Side-chain replacements in an antibody Fv against a bacterial helix-turn-helix protein

The target was a DNA binding HTH domain-containing protein from bacteria.

Target sequence, possibly a single domain: MEDTRLSLREIASRAAAQAERDAIRLALHATRGNKSAAARLLSTDYKTLHLKVKQYGIPTGQFREY

Starting Fv, with heavy (HC) and light (LC) chains: VH: EVQLQESGPGLVKPSQSLSLTCTVTGYSITSGILWNWLRQLPGNKLEWMGYIIGAGDTNYNPSLKRRISITRDTSKNQFFLQLNSVTTEDTATYYCARWDIASPFLMVYWGQGTSVTVSS VL: DIQMTQTTSSLSASLGDRVTISCRASQDVSSLLNWYQQKPDGTVKLLIYYTSRLQSGVPSRFSGSGSGTDYSLTISNLDQDDIATYFCQQFYLHPWTFGGGTKLEIK

Predicted starting complex, target first:
Amino acid sequence: MEDTRLSLREIASRAAAQAERDAIRLALHATRGNKSAAARLLSTDYKTLHLKVKQYGIPTGQFREY
Amino acid sequence: EVQLQESGPGLVKPSQSLSLTCTVTGYSITSGILWNWLRQLPGNKLEWMGYIIGAGDTNYNPSLKRRISITRDTSKNQFFLQLNSVTTEDTATYYCARWDIASPFLMVYWGQGTSVTVSS
Amino acid sequence: DIQMTQTTSSLSASLGDRVTISCRASQDVSSLLNWYQQKPDGTVKLLIYYTSRLQSGVPSRFSGSGSGTDYSLTISNLDQDDIATYFCQQFYLHPWTFGGGTKLEIK
Repeated sequence: MEDTRLSLREIASRAAAQAERDAIRLALHATRGNKSAAARLLSTDYKTLHLKVKQYGIPTGQFREY
Repeated sequence: EVQLQESGPGLVKPSQSLSLTCTVTGYSITSGILWNWLRQLPGNKLEWMGYIIGAGDTNYNPSLKRRISITRDTSKNQFFLQLNSVTTEDTATYYCARWDIASPFLMVYWGQGTSVTVSS
Repeated sequence: DIQMTQTTSSLSASLGDRVTISCRASQDVSSLLNWYQQKPDGTVKLLIYYTSRLQSGVPSRFSGSGSGTDYSLTISNLDQDDIATYFCQQFYLHPWTFGGGTKLEIK
């Protein structure tokens, strides 16, 4: 069964999602898990960032300041 | 062609403040960029000192015990280091660095470095 | 603070050789590990980020690997231009910390 050839559009969409997830993760590590600062760093609003962190399943405990 | 250049006095007396300027050419200070100060102490010891972002948020290395302040002037495309109450142990080569973490590739540019000696 | 250890401070090799530089973290850094090259004139550039991803413009003969606490940089087909000191740096928790450097010389 041939079930999973991606269109050019789907390939681009998955690459963009991976890049976005990586940028969010890096921004959270840079800002010690401060989502407001991470949102400012990424030129987005807090609500958008919060939903994407949830969507991507990014664990937030690992960024905690010690 | 992004270039960063450190400038400031090469000699500072103990107990005074060290002030350095990083001038950025070829690119505007924008969101998504960490504007860092680092130093290389004797023995190849690289130390991250802190950063400022375009929105003004800062983070500092706790080892500098709030002696450090990083500020920026976006109209001049510059950012600044102030390190207060210096001792001879602050003698180092100081670097500014641009870390762009919002691109699909991490892009990092370092300045050339400037030598600072703390001595009487 | 997370301590980064490069136990080899100096390494000598021949042109065309393959060398591996090791870096150990005092705790898990979840692959948030960078490699920098410092040339003798003091200029620094990023080679590898996120353990194994090449910075744009870096030759493919540079590669990185590792996980958890143990990481390495491999340079294949050594070239004269590779004379430098190599630093690892963790990007996982503040303060960000560097290894002590490994100086590579060509004999």

All structures and effects described here are computed predictions, plausible but untested by experiment. Numbering runs sequentially along each chain, and residues without an HC or LC label belong to the target.

The starting design served as the template for the first candidate, HC N59D, which replaced a CDR-H2 asparagine hydrogen-bonded to R32. Predicted affinity was essentially unchanged, and the template was kept. The aspartate formed a salt bridge with R32, and LC Y50 gained contact with D22. The charge pairing may have done little more than repay the cost of removing water from the carboxylate.

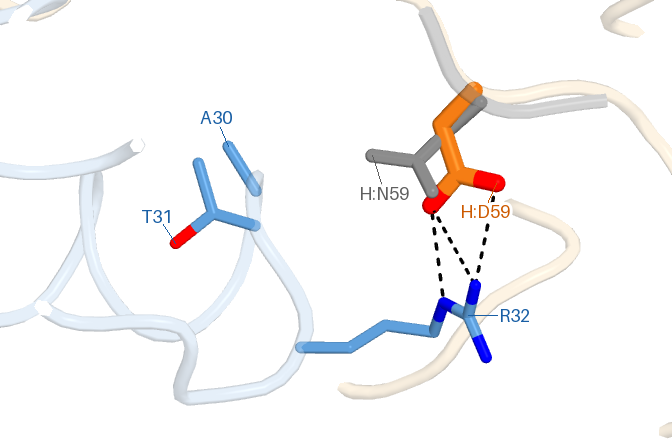
HC N59D near A30, T31 and R32, with the old side chain in gray, the new one in orange and target residues in blue. Each close-up shows one of several predicted models, with close polar atoms joined by dashes; only those that persist from model to model count as bonds in the text.

HC P104F put an aromatic ring in place of a CDR-H3 proline that only grazed A19. Predicted affinity decreased, and the candidate could not be placed reliably on the target. The proline may have helped shape the loop, or the ring may have lacked room.

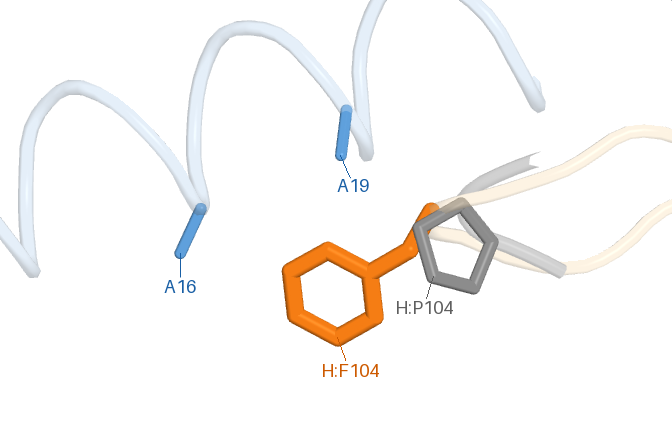
HC P104F near A16 and A19.

The next candidate combined HC L34I, HC I101D and LC F91V. In the template, HC L34 in CDR-H1 lay against A30 and L41, HC I101 in CDR-H3 against L26, A27 and L41, and LC F91 in CDR-L3 against L26. The result was a large decrease in predicted affinity, with no dependable binding geometry. A carboxylate would be poorly suited to this nonpolar patch, but the other replacements also altered its packing, so the loss could not be assigned to any one.

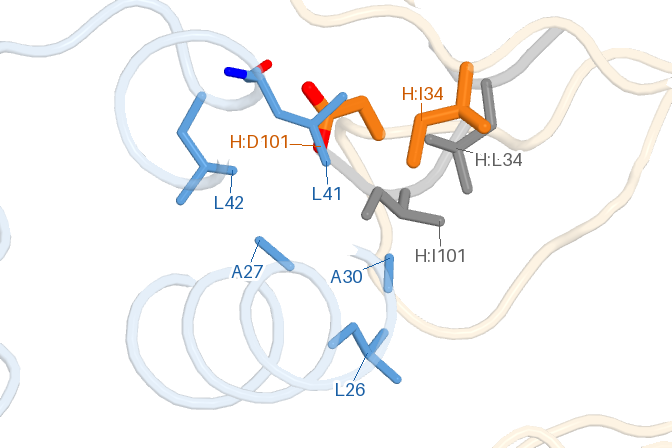
HC I101D and HC L34I laid onto the template's pose, with L26, A27, A30, L41 and L42.

HC Y51F, LC S30I and LC L32M were tried together. The CDR-H2 tyrosine had touched A30 and hydrogen-bonded to its backbone, while in CDR-L1 the serine brushed R25 and the leucine rested on H29. Predicted affinity decreased, and the orientation of the Fv became uncertain. Phenylalanine lacks the hydroxyl needed for the bond to A30, a plausible cost that was never tested separately.

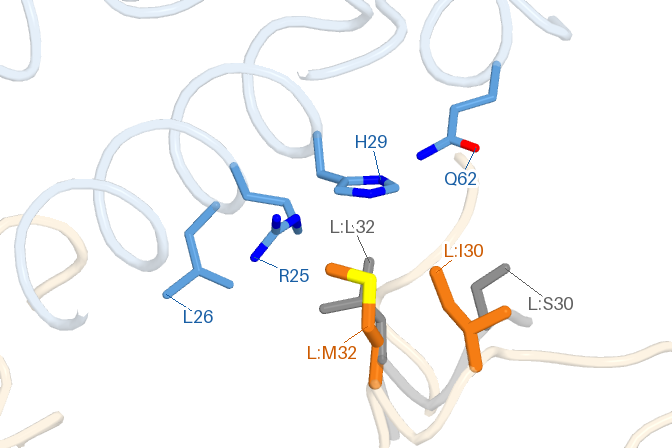
LC L32M and LC S30I near R25, L26, H29 and Q62.

HC L34V shortened the leucine that met A30 and L41. This alone decreased predicted affinity and left the complex poorly defined. Valine is shorter and branches closer to the backbone, so it probably could not fill the same space.

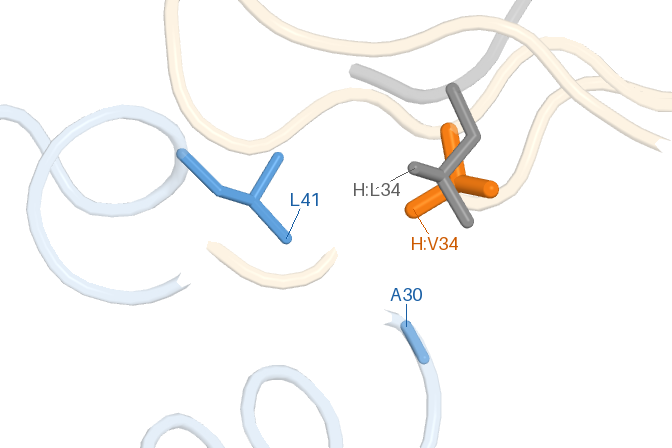
HC L34V near A30 and L41.

In CDR-L2, LC R53K replaced an arginine that formed a salt bridge with D22. Although the charge was preserved, predicted affinity decreased. No trustworthy arrangement emerged to explain this, but lysine may have lacked the reach or the broad hydrogen-bonding group of arginine.

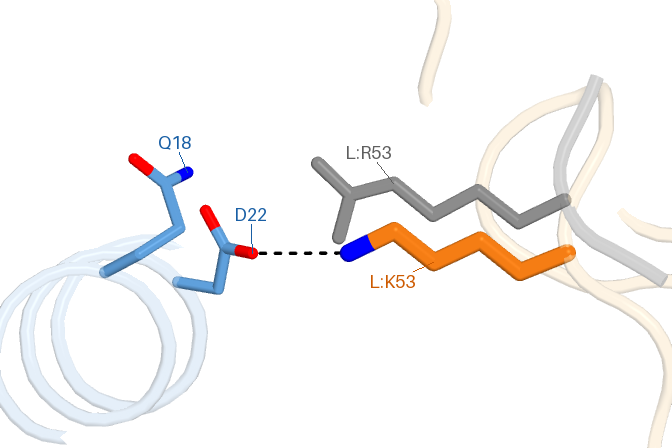
LC R53K near Q18 and D22.

HC I53M changed a CDR-H2 isoleucine that rested against L41. Predicted affinity increased, and this candidate became the template. The methionine kept L41 and also reached A37 and R40, while HC A55 lost its contact with R40. A longer, flexible nonpolar chain probably followed the surface of this helix more closely than branched isoleucine could.

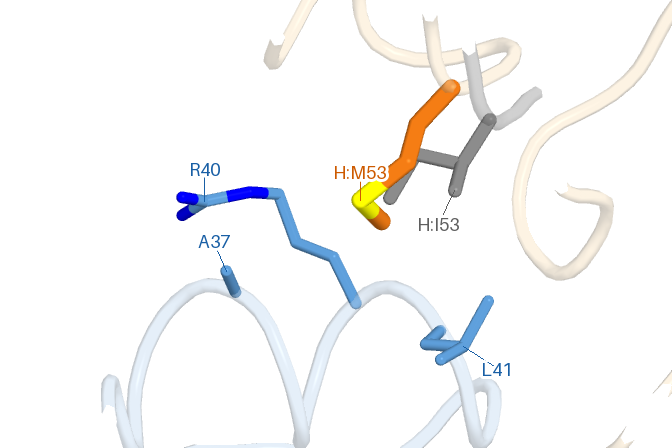
HC I53M near A37, R40 and L41.

LC L32W enlarged the CDR-L1 leucine, which in the new template touched both R25 and H29. Predicted affinity decreased sharply, and the model found no convincing placement for the Fv. The rigid double ring of tryptophan may have been too bulky for the space beside the helix.

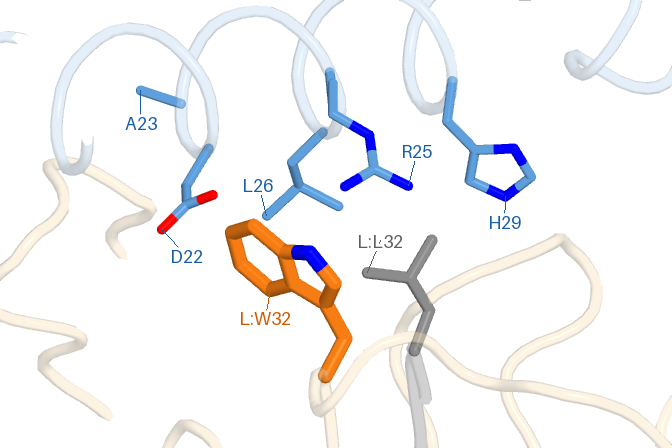
LC L32W near D22, A23, R25, L26 and H29.

With LC S30N, an amide replaced the serine at the fringe of R25. A decrease in predicted affinity followed. The asparagine made only glancing contact with R25 and Q62. It apparently gained no useful partner, though the contacts did not explain the loss.

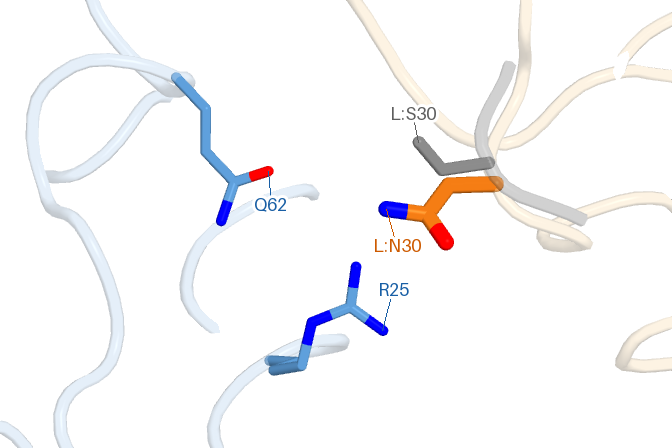
LC S30N near R25 and Q62.

LC H94L replaced a CDR-L3 histidine that hydrogen-bonded to the backbone of A30 and lay against R32 and Y66. Predicted affinity increased, and the replacement joined HC I53M in the template. The leucine gave up the bond to A30 but stayed against R32, with its own backbone hydrogen-bonded to Y66. LC Y92 gained contact with Q62 and LC L93 with Y66, while HC M53 lost A37. A nonpolar side chain may have suited the hydrocarbon stem of R32 and let the loop settle against the target's C-terminal tail.

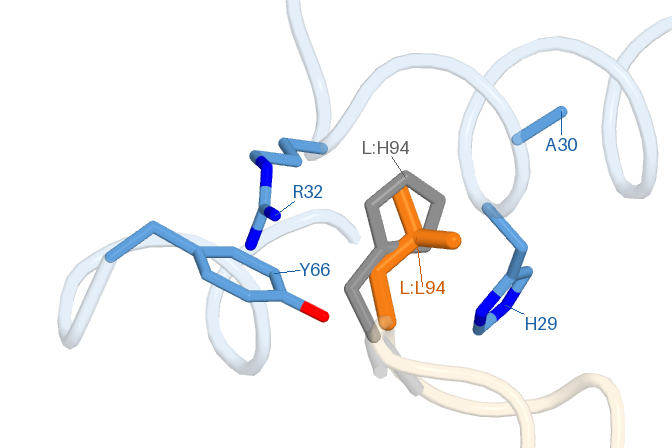
LC H94L near H29, A30, R32 and Y66.

Another candidate carried HC L34M, HC I101F and LC Y92S. At this stage HC L34 touched L41, HC I101 touched L26 and L41, and LC Y92 in CDR-L3 lay against H29 and Q62, with a backbone hydrogen bond to H29. Predicted affinity decreased greatly. The methionine reached A30 as well as L41, but the phenylalanine kept only L26 and the serine only the backbone bond. LC L93 lost F63 and Y66, and the backbone bond from LC S30 to R25 disappeared. Poorer packing at both the center and the edge of the interface may have contributed.

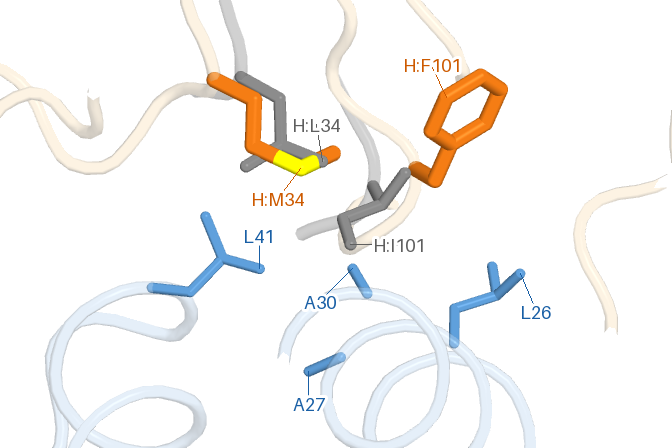
HC I101F and HC L34M near L26, A27, A30 and L41.

LC Y92S was also combined with HC P104V and LC S52K. Besides removing the ring from H29 and Q62, this replaced the proline skimming A19 and a CDR-L2 serine with no lasting target contact. Predicted affinity decreased. The valine remained marginal, the lysine found no partner, and LC S92 retained only its backbone bond to H29. LC L93 and LC L94 lost their interactions with Y66, and LC S30 its bond to R25. Loss of the tyrosine ring was a reasonable, though unisolated, explanation.

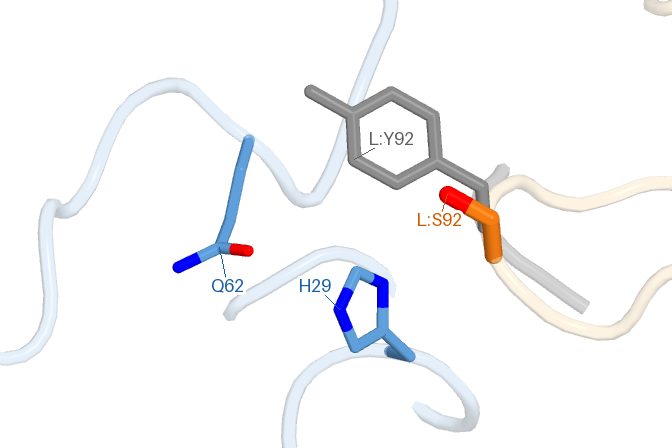
LC Y92S near H29 and Q62.

LC S30D introduced a negative charge where the serine's backbone hydrogen-bonded to R25. Predicted affinity stayed about level, so the template was retained. The aspartate preserved that bond and added a salt bridge to R25. At the rim of an interface, competition from water may leave such a pair with little net value.

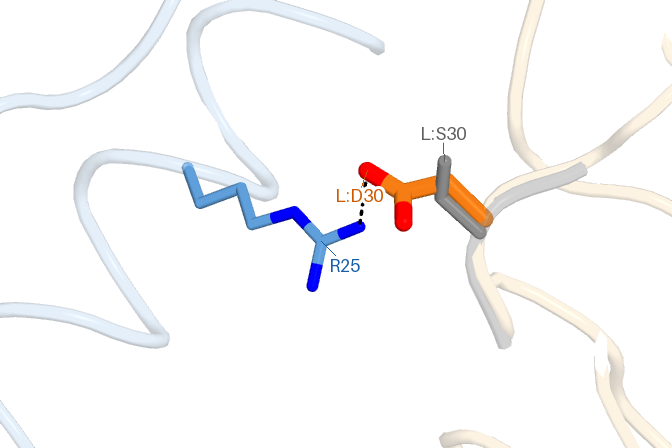
LC S30D near R25.

HC L34M and HC I101F returned, now with HC P104V, replacing the leucine on L41, the isoleucine on L26 and L41, and the proline near A19. The decrease in predicted affinity was large. The methionine touched A30 and L41, the phenylalanine met L26 and A30 but not L41, and the valine hardly reached A19. CDR-L3 lost interactions with Q62 and Y66. Both candidates with this methionine and phenylalanine had fared very poorly, suggesting that the pair fitted the central patch badly, although neither was tried alone.

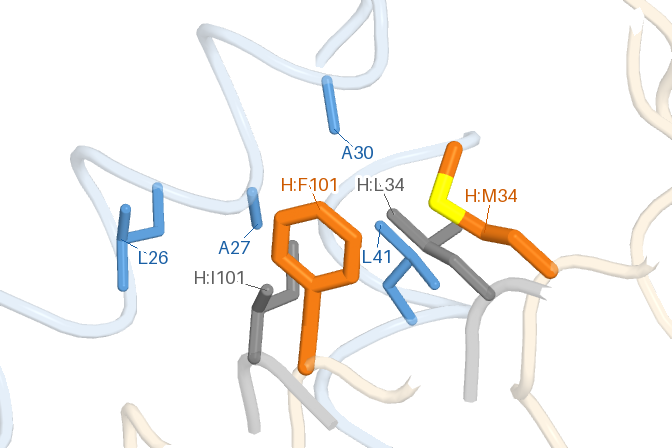
HC I101F and HC L34M near L26, A27, A30 and L41.

LC L94D exchanged the leucine that lay against R32, and bonded to Y66 through its backbone, for an acid. Predicted affinity decreased. The aspartate stayed against R32 and formed a salt bridge, but the bond to Y66 was lost, as was the contact of LC L93 with Y66. HC M53 shifted from R40 to A37, and LC F91 gained A30. Since leucine outperformed both histidine and aspartate, this position probably favored nonpolar packing over polar pairing.

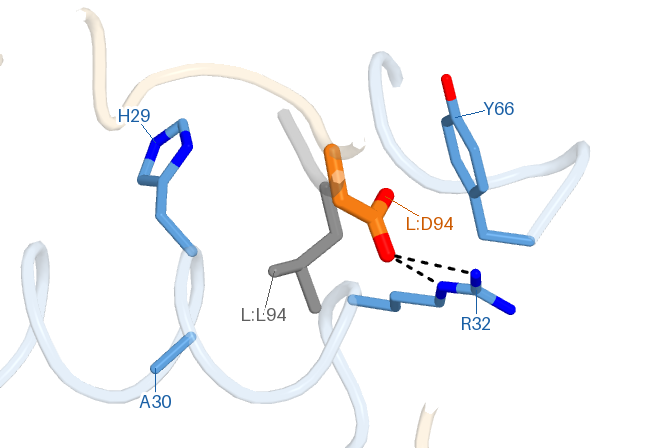
LC L94D near H29, A30, R32 and Y66.

HC G32S added a small side chain to a CDR-H1 glycine that lightly touched L41. There was no appreciable change in predicted affinity, and the glycine was kept. The serine lay against L41 and hydrogen-bonded to S43 and the backbone of R40. These bonds may simply have replaced ones to water.

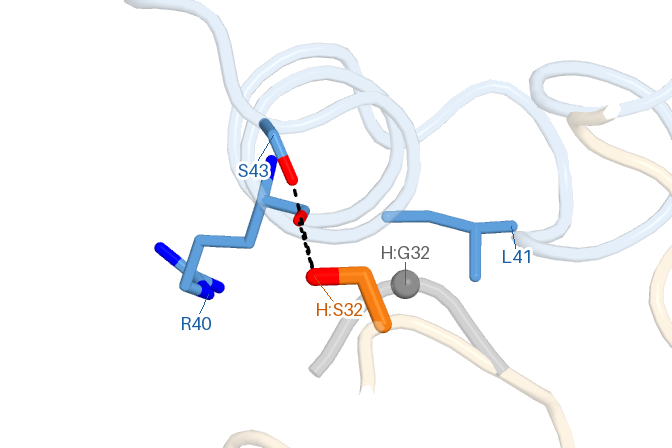
HC G32S near R40, L41 and S43.

HC N59D was revisited together with HC M107K and LC L32Y. The asparagine had hydrogen-bonded to R32, the CDR-H3 methionine had no persistent target contact, and the leucine touched R25 and H29. Predicted affinity increased, and all three replacements entered the template. The aspartate lay against R32 and formed a salt bridge, the lysine still made no stable contact, and the tyrosine met L26 and H29. HC S31 gained a hydrogen bond to S43, HC G32 gained a backbone bond with L41, and HC M53 moved from R40 to A37. The bond from LC S30 to R25 and the salt bridge from LC R53 to D22 were lost. A single ring may have fitted where tryptophan did not. HC N59D had been neutral alone in the starting design, but no replacement could be credited individually here.

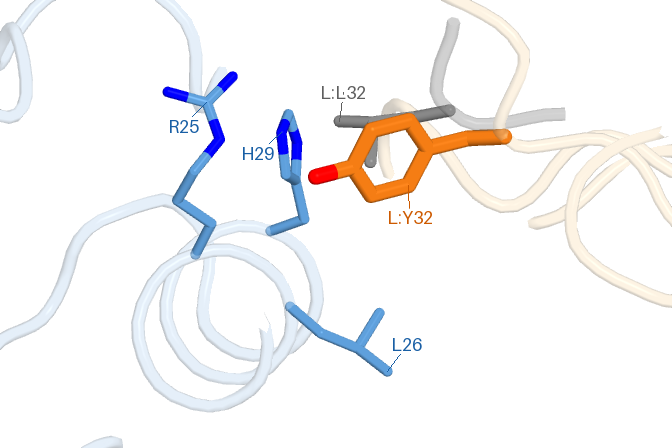
LC L32Y near R25, L26 and H29.

This candidate was the best overall, carrying HC I53M, HC N59D, HC M107K, LC L32Y and LC H94L. Its predicted affinity was far above that of the starting design, although confidence in the modelled interface was only moderate.

Final sequence: VH: EVQLQESGPGLVKPSQSLSLTCTVTGYSITSGILWNWLRQLPGNKLEWMGYIMGAGDTDYNPSLKRRISITRDTSKNQFFLQLNSVTTEDTATYYCARWDIASPFLKVYWGQGTSVTVSS VL: DIQMTQTTSSLSASLGDRVTISCRASQDVSSYLNWYQQKPDGTVKLLIYYTSRLQSGVPSRFSGSGSGTDYSLTISNLDQDDIATYFCQQFYLLPWTFGGGTKLEIK

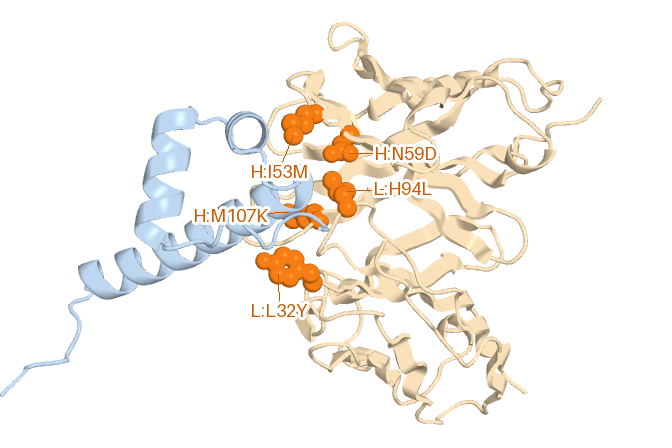
The whole final complex, with the target in pale blue, the binder in pale orange and side chains that differ from the start as orange spheres.

The predictions favored a binder that closely covered the nonpolar patch of L26, A27, A30 and L41. Leucine at HC 34, isoleucine at HC 101, LC F91 and LC W96 carried this center, while HC Y51 hydrogen-bonded to the backbone of A30. The individually demonstrated gains in predicted affinity came from nonpolar side chains beside it: methionine at HC 53, against A37 and L41, and leucine at LC 94, against A30 and R32. In the best design, tyrosines at LC 32 and LC 92 met H29, LC L93 touched F63 and R64, and aspartates at HC 57 and HC 59 paired with R40 and R32.

The predictions argued against shortening HC L34, placing tryptophan at LC 32, asparagine at LC 30 or an acid at LC 94, and exchanging HC P104 for phenylalanine or LC R53 for lysine. Combinations that altered HC I101 or removed the LC Y92 ring also fared poorly. Added salt bridges and side-chain hydrogen bonds brought no clear gain on their own, so the predictions favored well-fitted nonpolar contact over more polar bonds.